# Shaping a minibinder for a ChsH2 OB-fold protein

The target is a ChsH2 C-terminal OB-fold domain-containing protein from Pseudomonadota.

Target sequence: MSAEPIRSAEVPVVPFLVIGADASAHLVGSRCQGCGATIPGKRSVCMACGARSGLSPVRLAERGRLYSYTVVHRSFPGVKTPFVAAIVNLDGGGTLKGTLLGVAPDPQALPYDMPVKVVYRESGQKAASGSPFLAYYFVPSTGDQT

Starting minibinder: GRFEALLNRYGIPILMTFNVGKRSVTATLYFHEEDGEISFDLEVEEDDDDDDDDDEDLYRKARLFGEWFVDRLEALQ

Here is the predicted structure of the unmutated complex.
Amino acid sequence: MSAEPIRSAEVPVVPFLVIGADASAHLVGSRCQGCGATIPGKRSVCMACGARSGLSPVRLAERGRLYSYTVVHRSFPGVKTPFVAAIVNLDGGGTLKGTLLGVAPDPQALPYDMPVKVVYRESGQKAASGSPFLAYYFVPSTGDQT
Amino acid sequence: GRFEALLNRYGIPILMTFNVGKRSVTATLYFHEEDGEISFDLEVEEDDDDDDDDDEDLYRKARLFGEWFVDRLEALQ
């Protein structure tokens, strides 16, 4: 095998971002079989209905619509500002929060319900090991058609 | 952890602006730790605009972003 094993230099920024052996990435959520909710992350309890079993892992959809956003002007030390933080309703169910790229950092700039997609990029930060973090971001998806 | 020490030492507030009608409204998150848990206080700048119905929606959304920042801080510990 000519490819190195996935000992890539990158580590995921959050536990629910999974980097596969082929260097692919995806996001994991939990689907409640009782109420149908989808919740980002690996969960043993459904936070929507309180069920303590019947949750199974699913891949989260990587497209959605903008529910809410804010422009962050001051953040933790070492975090570049301004940036746009977003809450997205995923097409497959559930909501996901993250940084929105590719838009002006202007609280008046974005339409309600804007289509977005997930992309994976290095965050510019490094783990204690020196490995770069891989993060997920949102970007507008309507421009893909043009 | 390191972010916990920064929060205790600097008291670093998160400054956010939101769209409310034709105006931008500033919300500030102040983080603190009690009993091993990170929580926050939310302060929203009062606006003399008579469109007060949007304030409840703004507080709800700002709180959701506050929870997101808490999750990020906890993931770094």

All structures and binding changes here come from a computer model's assessment of each variant's interface, not from measurement.

## Round 1: Y10F, K22G and F65H

With Y10F, K22G and F65H, the binder is predicted to bind better than the starting design. Phe65, on its second helix, lies against target residues Ser68 to Thr70 and Ala85 to Ile87. Histidine covers the same patch with a flat ring and adds a hydrogen bond to Ser68. In a binder loop, Gly22 makes a backbone hydrogen bond to target Gln108, which lysine only grazed. Binder Ser24 also gains a bond to Gln108, while Asn19 and Arg23 lose theirs. Position 10 has no steady contact before or after.

The new bonds may explain the gain, though no single mutation can be credited. All three are carried forward.

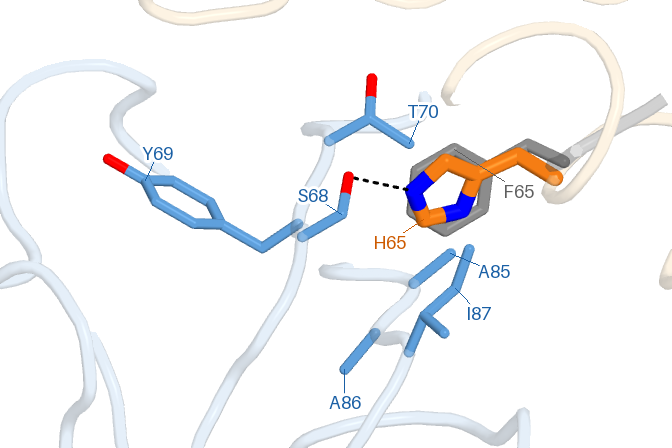
F65H beside target Ser68 to Thr70 and Ala85 to Ile87, with the old side chain gray, the new one orange and target residues blue. These views use one predicted model apiece and draw its polar contacts as dashes; the text counts only contacts that most of the models share.

## Round 2: H65R

H65R is predicted to bind far worse than the best design so far and is dropped. The model cannot place this variant reliably, so its contacts are unknown. A long, charged arginine probably suits the site poorly, since histidine lies against two target strands there, including the nonpolar Ala85 and Ile87.

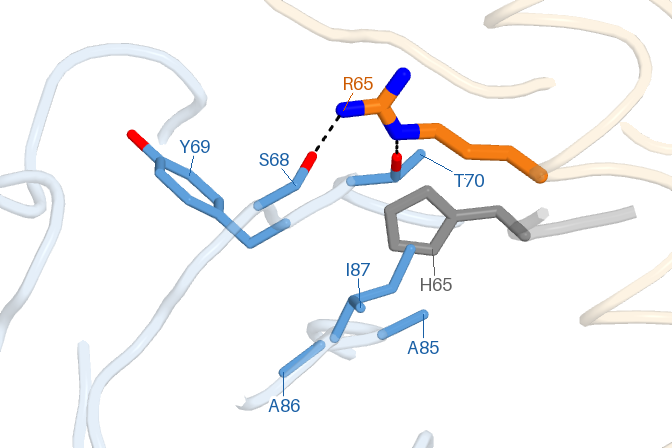
H65R with target Ser68 to Thr70 and Ala85 to Ile87.

## Round 3: F31W

F31W makes predicted binding far worse. Phe31, on the binder's second strand, rests against target Phe76, whereas tryptophan finds no lasting contact. Binder Ile12 also loses touch with target Arg74. The larger ring apparently cannot take the same position, so being aromatic is not enough. Phe31 stays.

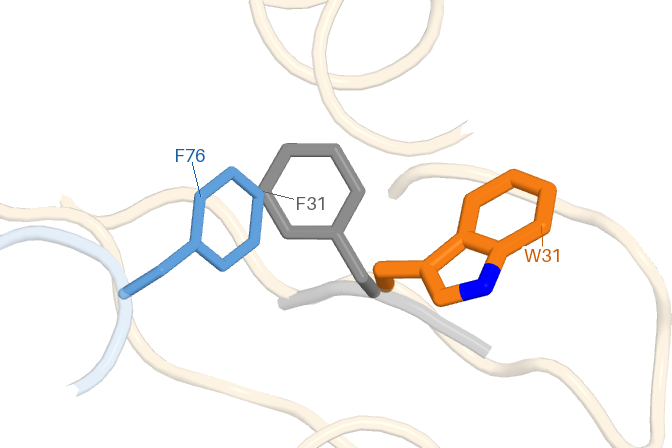
F31W with target Phe76.

## Round 4: R9E, F31Y and K61Q

Combining R9E, F31Y and K61Q gives a variant predicted to bind far worse, and none is kept. Beforehand, binder Arg9 grazes target Pro77, Phe31 meets target Phe76, and Lys61 lies along target Tyr67 and Ser68. No dependable structure emerges afterward. The added hydroxyl at position 31 is one suspect, but its effect cannot be separated from the two changes in charge.

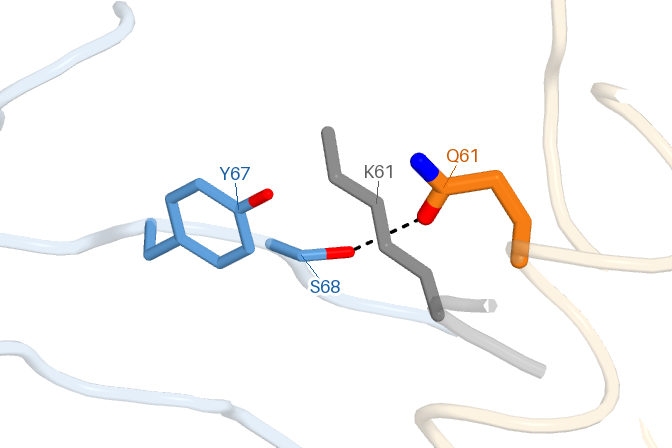
K61Q with target Tyr67 and Ser68.

## Round 5: P13E, N19Q and W68F

The variant carrying P13E, N19Q and W68F is predicted to bind worse and is set aside. In a binder loop, Glu13 gains a salt bridge to target Arg74. However, Gln19 loses the hydrogen bond that Asn19 makes to the backbone of target Pro107. On the second helix, Phe68 keeps tryptophan's contacts with target Lys97 and Gly98 but not those with Phe83 and Ala85. Whatever the salt bridge contributes, it does not offset the other changes.

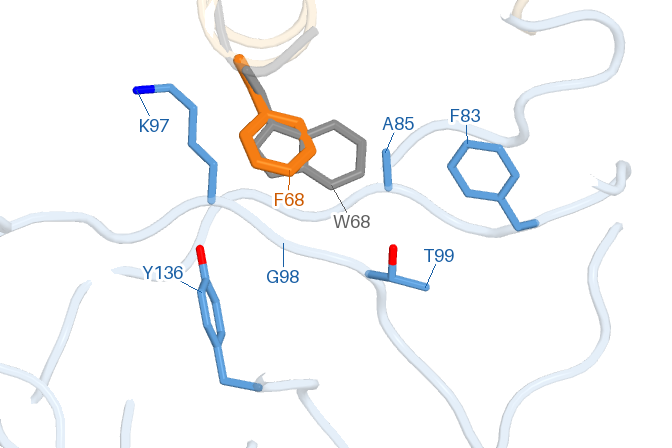
W68F among target residues including Phe83, Ala85, Lys97 and Gly98.

## Round 6: R23L, F31L and K61N

R23L, F31L and K61N together are predicted to bind far worse. Binder Leu31 still meets target Phe76, but Leu23 gives up a faint contact with target Gln108, and the short Asn61 loses target Tyr67 and scarcely reaches Ser68. Hydrogen bonds from binder Thr17 and Ser24 to target Thr70 and Gln108 disappear, although binder Trp68 gains one to target Ala86. The damage may be spread over several sites, and all three mutations are discarded.

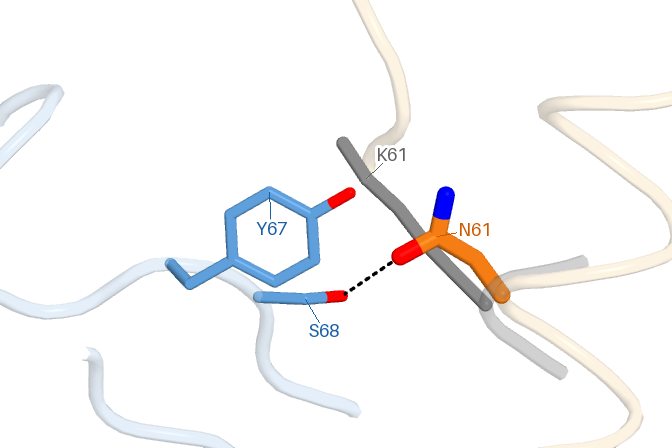
K61N with target Tyr67 and Ser68.

## Round 7: K61R

K61R leaves predicted binding about the same. Arginine on the binder's second helix keeps the contact with target Ser68 and loses the one with Tyr67. This suggests that touching Tyr67 is dispensable here and that either long, positive side chain serves. Lys61 is retained.

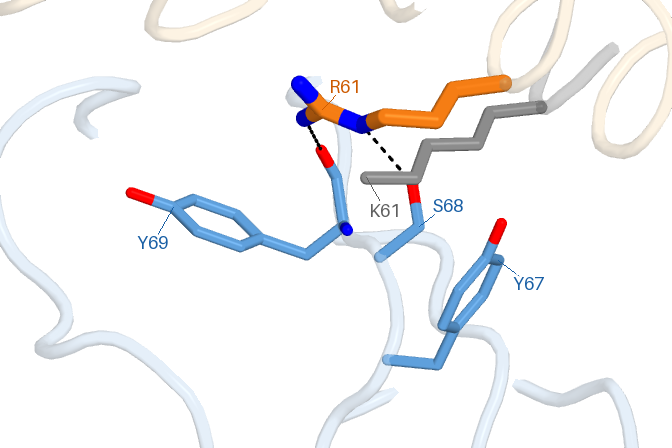
K61R with target Tyr67, Ser68 and Tyr69.

## Round 8: N19S, R60Q and F69V

After N19S, R60Q and F69V, the binder is predicted to bind far worse, so the set is dropped. In the best design so far, Asn19 bonds to target Pro107, Arg60 brushes target Tyr67, and Phe69 nestles among target Val72, Phe76 and Phe83. The variant's placement is uncertain, but valine plausibly underfills that hydrophobic cluster, and serine may be too short to replace asparagine.

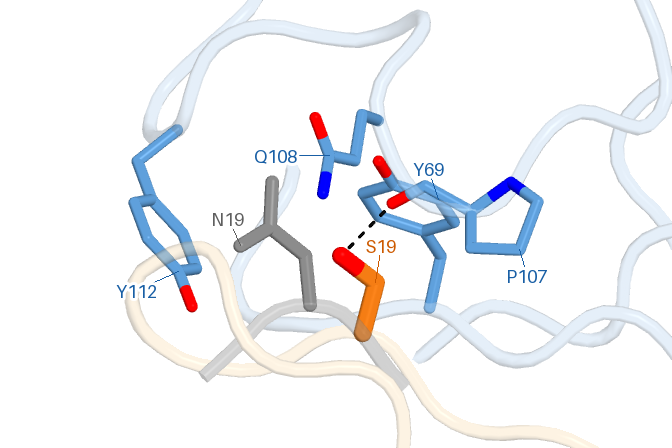
N19S with target Tyr69, Pro107, Gln108 and Tyr112.

## Round 9: R9N, R23K and H65N

Predicted binding is far worse with R9N, R23K and H65N, and none is adopted. The model settles on no reliable complex. Binder Arg9 and Arg23 only skim the target beforehand, which makes His65 the likeliest loss. Asparagine can form hydrogen bonds, but it lacks the ring that histidine spreads across the target's strands.

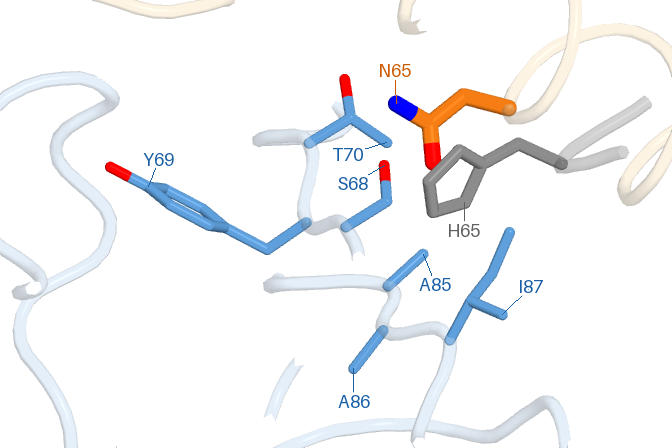
H65N, with the variant laid onto the earlier design's pose, beside target Ser68 to Thr70 and Ala85 to Ile87.

## Round 10: F18W, F31V and F69N

A binder with F18W, F31V and F69N is predicted to bind far worse. Trp18 preserves the first strand's contact with target Thr70. Val31 and Asn69, however, hardly reach target Phe76, and Asn69 also loses target Phe83 and most of its contact with Val72. Removing two rings from this nonpolar patch probably accounts for much of the decline. All three phenylalanines stay.

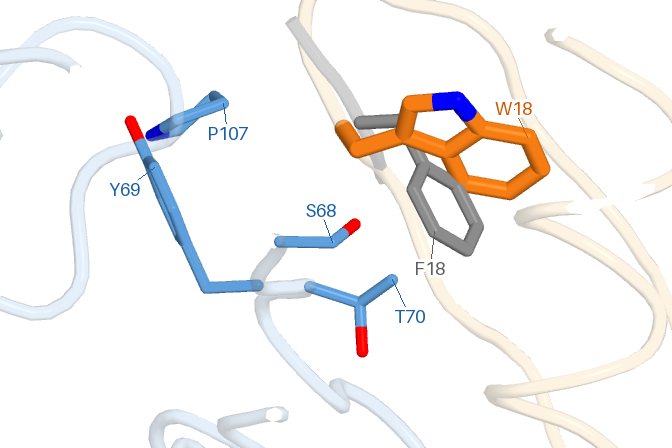
F18W with target Ser68, Tyr69, Thr70 and Pro107.

## Round 11: I14Q, L15Q and D57S

I14Q, L15Q and D57S yield a design predicted to bind far worse, which is discarded. On the binder's first strand, Ile14 normally touches target Ser75 and Phe76, while Leu15 lies against target His73 and Arg74 and pairs with their backbone. Binder Asp57 is only marginally involved. With no trustworthy structure for the variant, lost nonpolar packing along the strand is a reasonable but unconfirmed explanation.

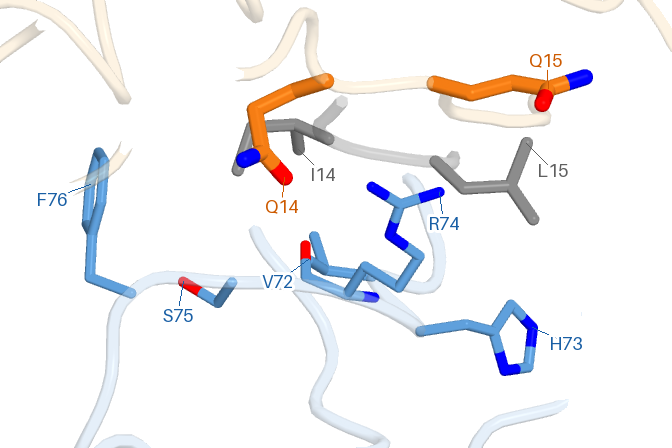
L15Q and I14Q with target Val72 to Phe76.

## Round 12: I14N, L15S and L73I

With I14N, L15S and L73I, predicted binding is far worse. Binder Ile73 still touches target Phe76, but Asn14 and Ser15 lose their hold on target His73 to Phe76, backbone pairing included. The binder shifts, its Met16 and Thr17 lose contacts with target Thr70, and its Asp57 and Arg60 engage target Tyr67. Small polar residues seem unable to keep the strand seated. None of the mutations is kept.

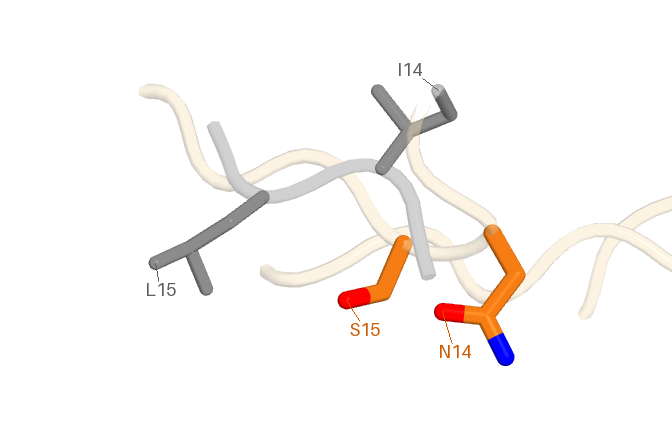
L15S and I14N, with the old binder laid onto the new pose and no target residue near enough to draw.

## Round 13: W68Y

W68Y is predicted to bind better and joins the best design so far. Tyrosine on the binder's second helix retains contact with target Lys97 and Gly98 while giving up Phe83 and Ala85. Elsewhere, binder Ile12 gains contacts with target Ser75, Phe76 and Pro77.

The local contacts do not explain the gain, though a smaller ring may let the binder settle closer at its loop. Phenylalanine touches the same target residues in round 5, so that decline may reflect its companion mutations or the missing hydroxyl.

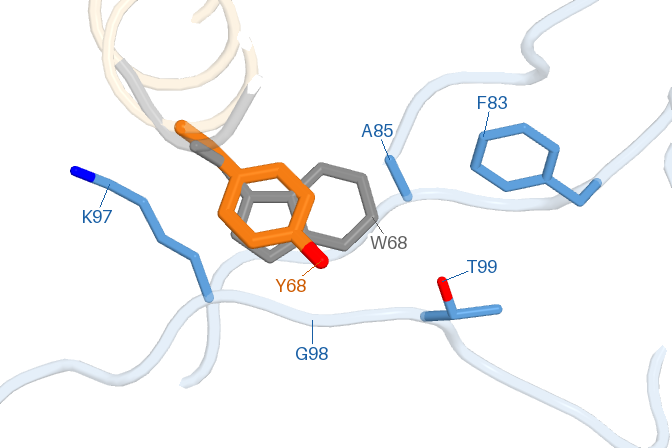
W68Y with target Phe83, Ala85 and Lys97 to Thr99.

## Round 14: I14M, T17E and N19P

Adding I14M, T17E and N19P makes predicted binding worse, and they are not carried forward. All lie on the binder's first strand. Met14 adds a contact with target Val72, and Glu17 keeps threonine's hydrogen bonds but leans on target Pro107 instead of His73. Pro19 touches target Tyr69 and Pro107 but cannot donate asparagine's hydrogen bond. Binder Ile12 also loses target Ser75 and Phe76. New contacts evidently need not mean a better fit.

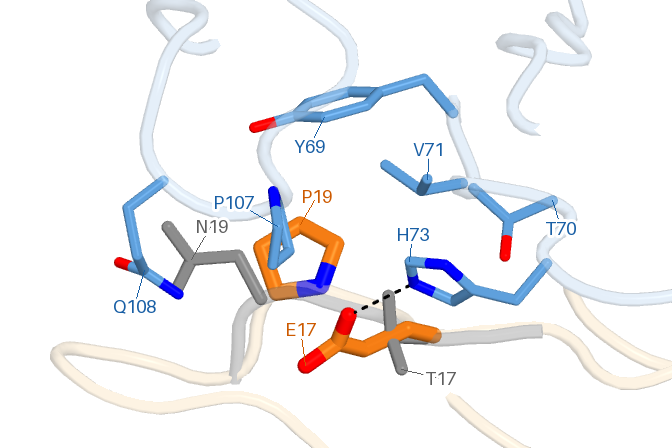
T17E and N19P with target Tyr69 to Val71, His73, Pro107 and Gln108.

## Round 15: T17E

On its own, T17E is predicted to bind worse. The hydrogen bonds to target Thr70, Val71 and His73 survive, but the side chain again trades packing against His73 for Pro107. Binder Ile12 loses target Ser75, and binder Leu76 loses target Phe76. Threonine, compact and branched near the backbone, favors strands and probably suits this site better than a flexible, charged glutamate. Thr17 remains.

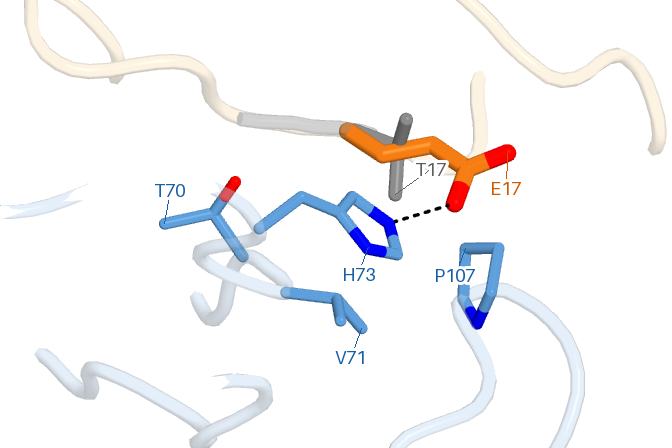
T17E with target Thr70, Val71, His73 and Pro107.

## Round 16: F10Y

F10Y, which restores the starting residue, is predicted to bind about as well as the best design so far. In this background, either ring on the binder's first helix rests against target Pro77, and the hydroxyl seems immaterial. That hints that the gain in round 1 comes from K22G, F65H or both. Phe10 is kept.

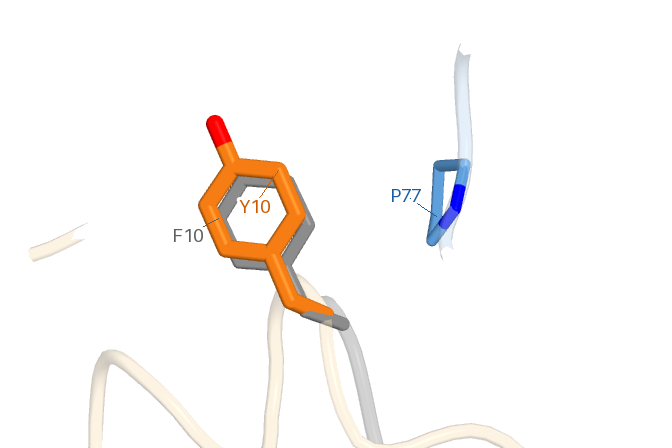
F10Y with target Pro77.

## Round 17: P13R, T17E and N19P

The combination of P13R, T17E and N19P is predicted to bind worse and is dropped. Binder Pro13 makes a backbone hydrogen bond to target Arg74, whereas arginine touches that residue without the bond and brings two positive charges close. Glu17 and Pro19 behave as in round 14. Repulsion may contribute, but T17E is unfavorable by itself, so the cost of Arg13 is unclear.

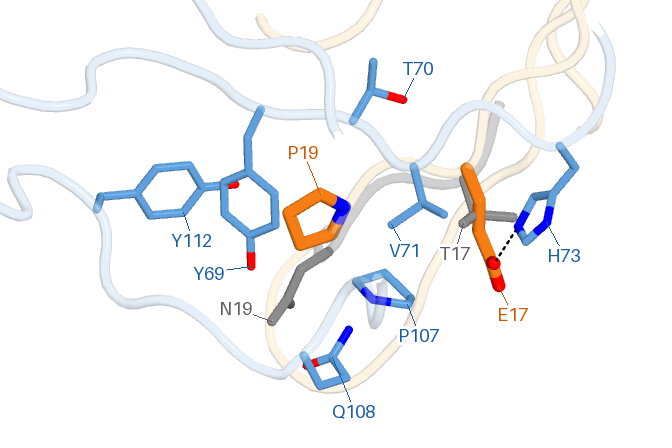
T17E and N19P among target residues including Tyr69, His73, Pro107 and Tyr112.

## Round 18: I14M

I14M alone is predicted to bind far worse, and Ile14 stays. Methionine keeps the contacts with target Ser75 and Phe76 and reaches Val72, but binder Phe69 loses both Val72 and Phe76. The longer side chain may intrude on that ring's space. In round 14, the same mutation comes with a milder decline and no such loss at Phe69, so its effect appears to depend on the rest of the strand.

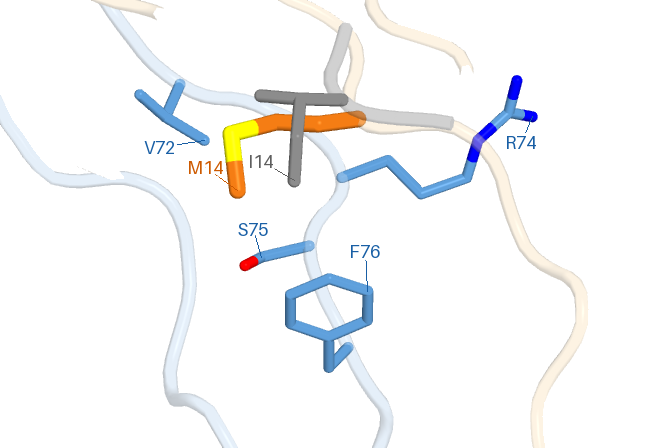
I14M with target Val72, Arg74, Ser75 and Phe76.

## The resulting design

The best design overall is that of round 13, carrying Y10F, K22G, F65H and W68Y. It is predicted to bind far better than the starting design, and its interface is modelled with confidence.

Final sequence: GRFEALLNRFGIPILMTFNVGGRSVTATLYFHEEDGEISFDLEVEEDDDDDDDDDEDLYRKARLHGEYFVDRLEALQ

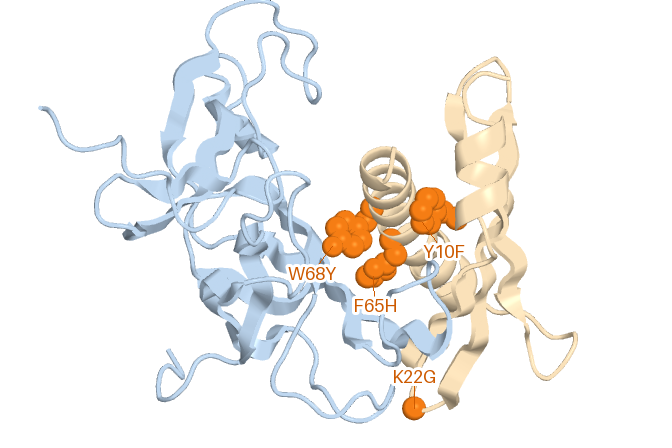
The whole final complex, with the target pale blue, the binder pale orange and the side chains that differ from the start as orange spheres.

## What this target wants from a binder

The predictions favor a binder strand whose backbone pairs with target Val71, His73 and Arg74. Nonpolar Ile14 and Leu15 and compact Thr17 suit this strand, while Asn19 and the Gly22 backbone add hydrogen bonds to target Pro107 and Gln108. They also favor a close hydrophobic fit around target Phe76, built from binder Phe31 and Phe69 with Ile12, Ile14, Leu73 and Leu76.

On the binder's second helix, the preferred residues are histidine at 65, combining ring packing with a bond to target Ser68, and tyrosine at 68, beside target Lys97, which also forms a salt bridge with binder Glu67. Binder position 61 accepts lysine or arginine, and position 10 phenylalanine or tyrosine.

The clearest predicted penalties come from arginine at 65, tryptophan at 31, methionine at 14 and glutamate at 17, each tested alone. Smaller or more polar residues at 14, 15, 31 and 69 also look best avoided, although that evidence comes only from combined mutations.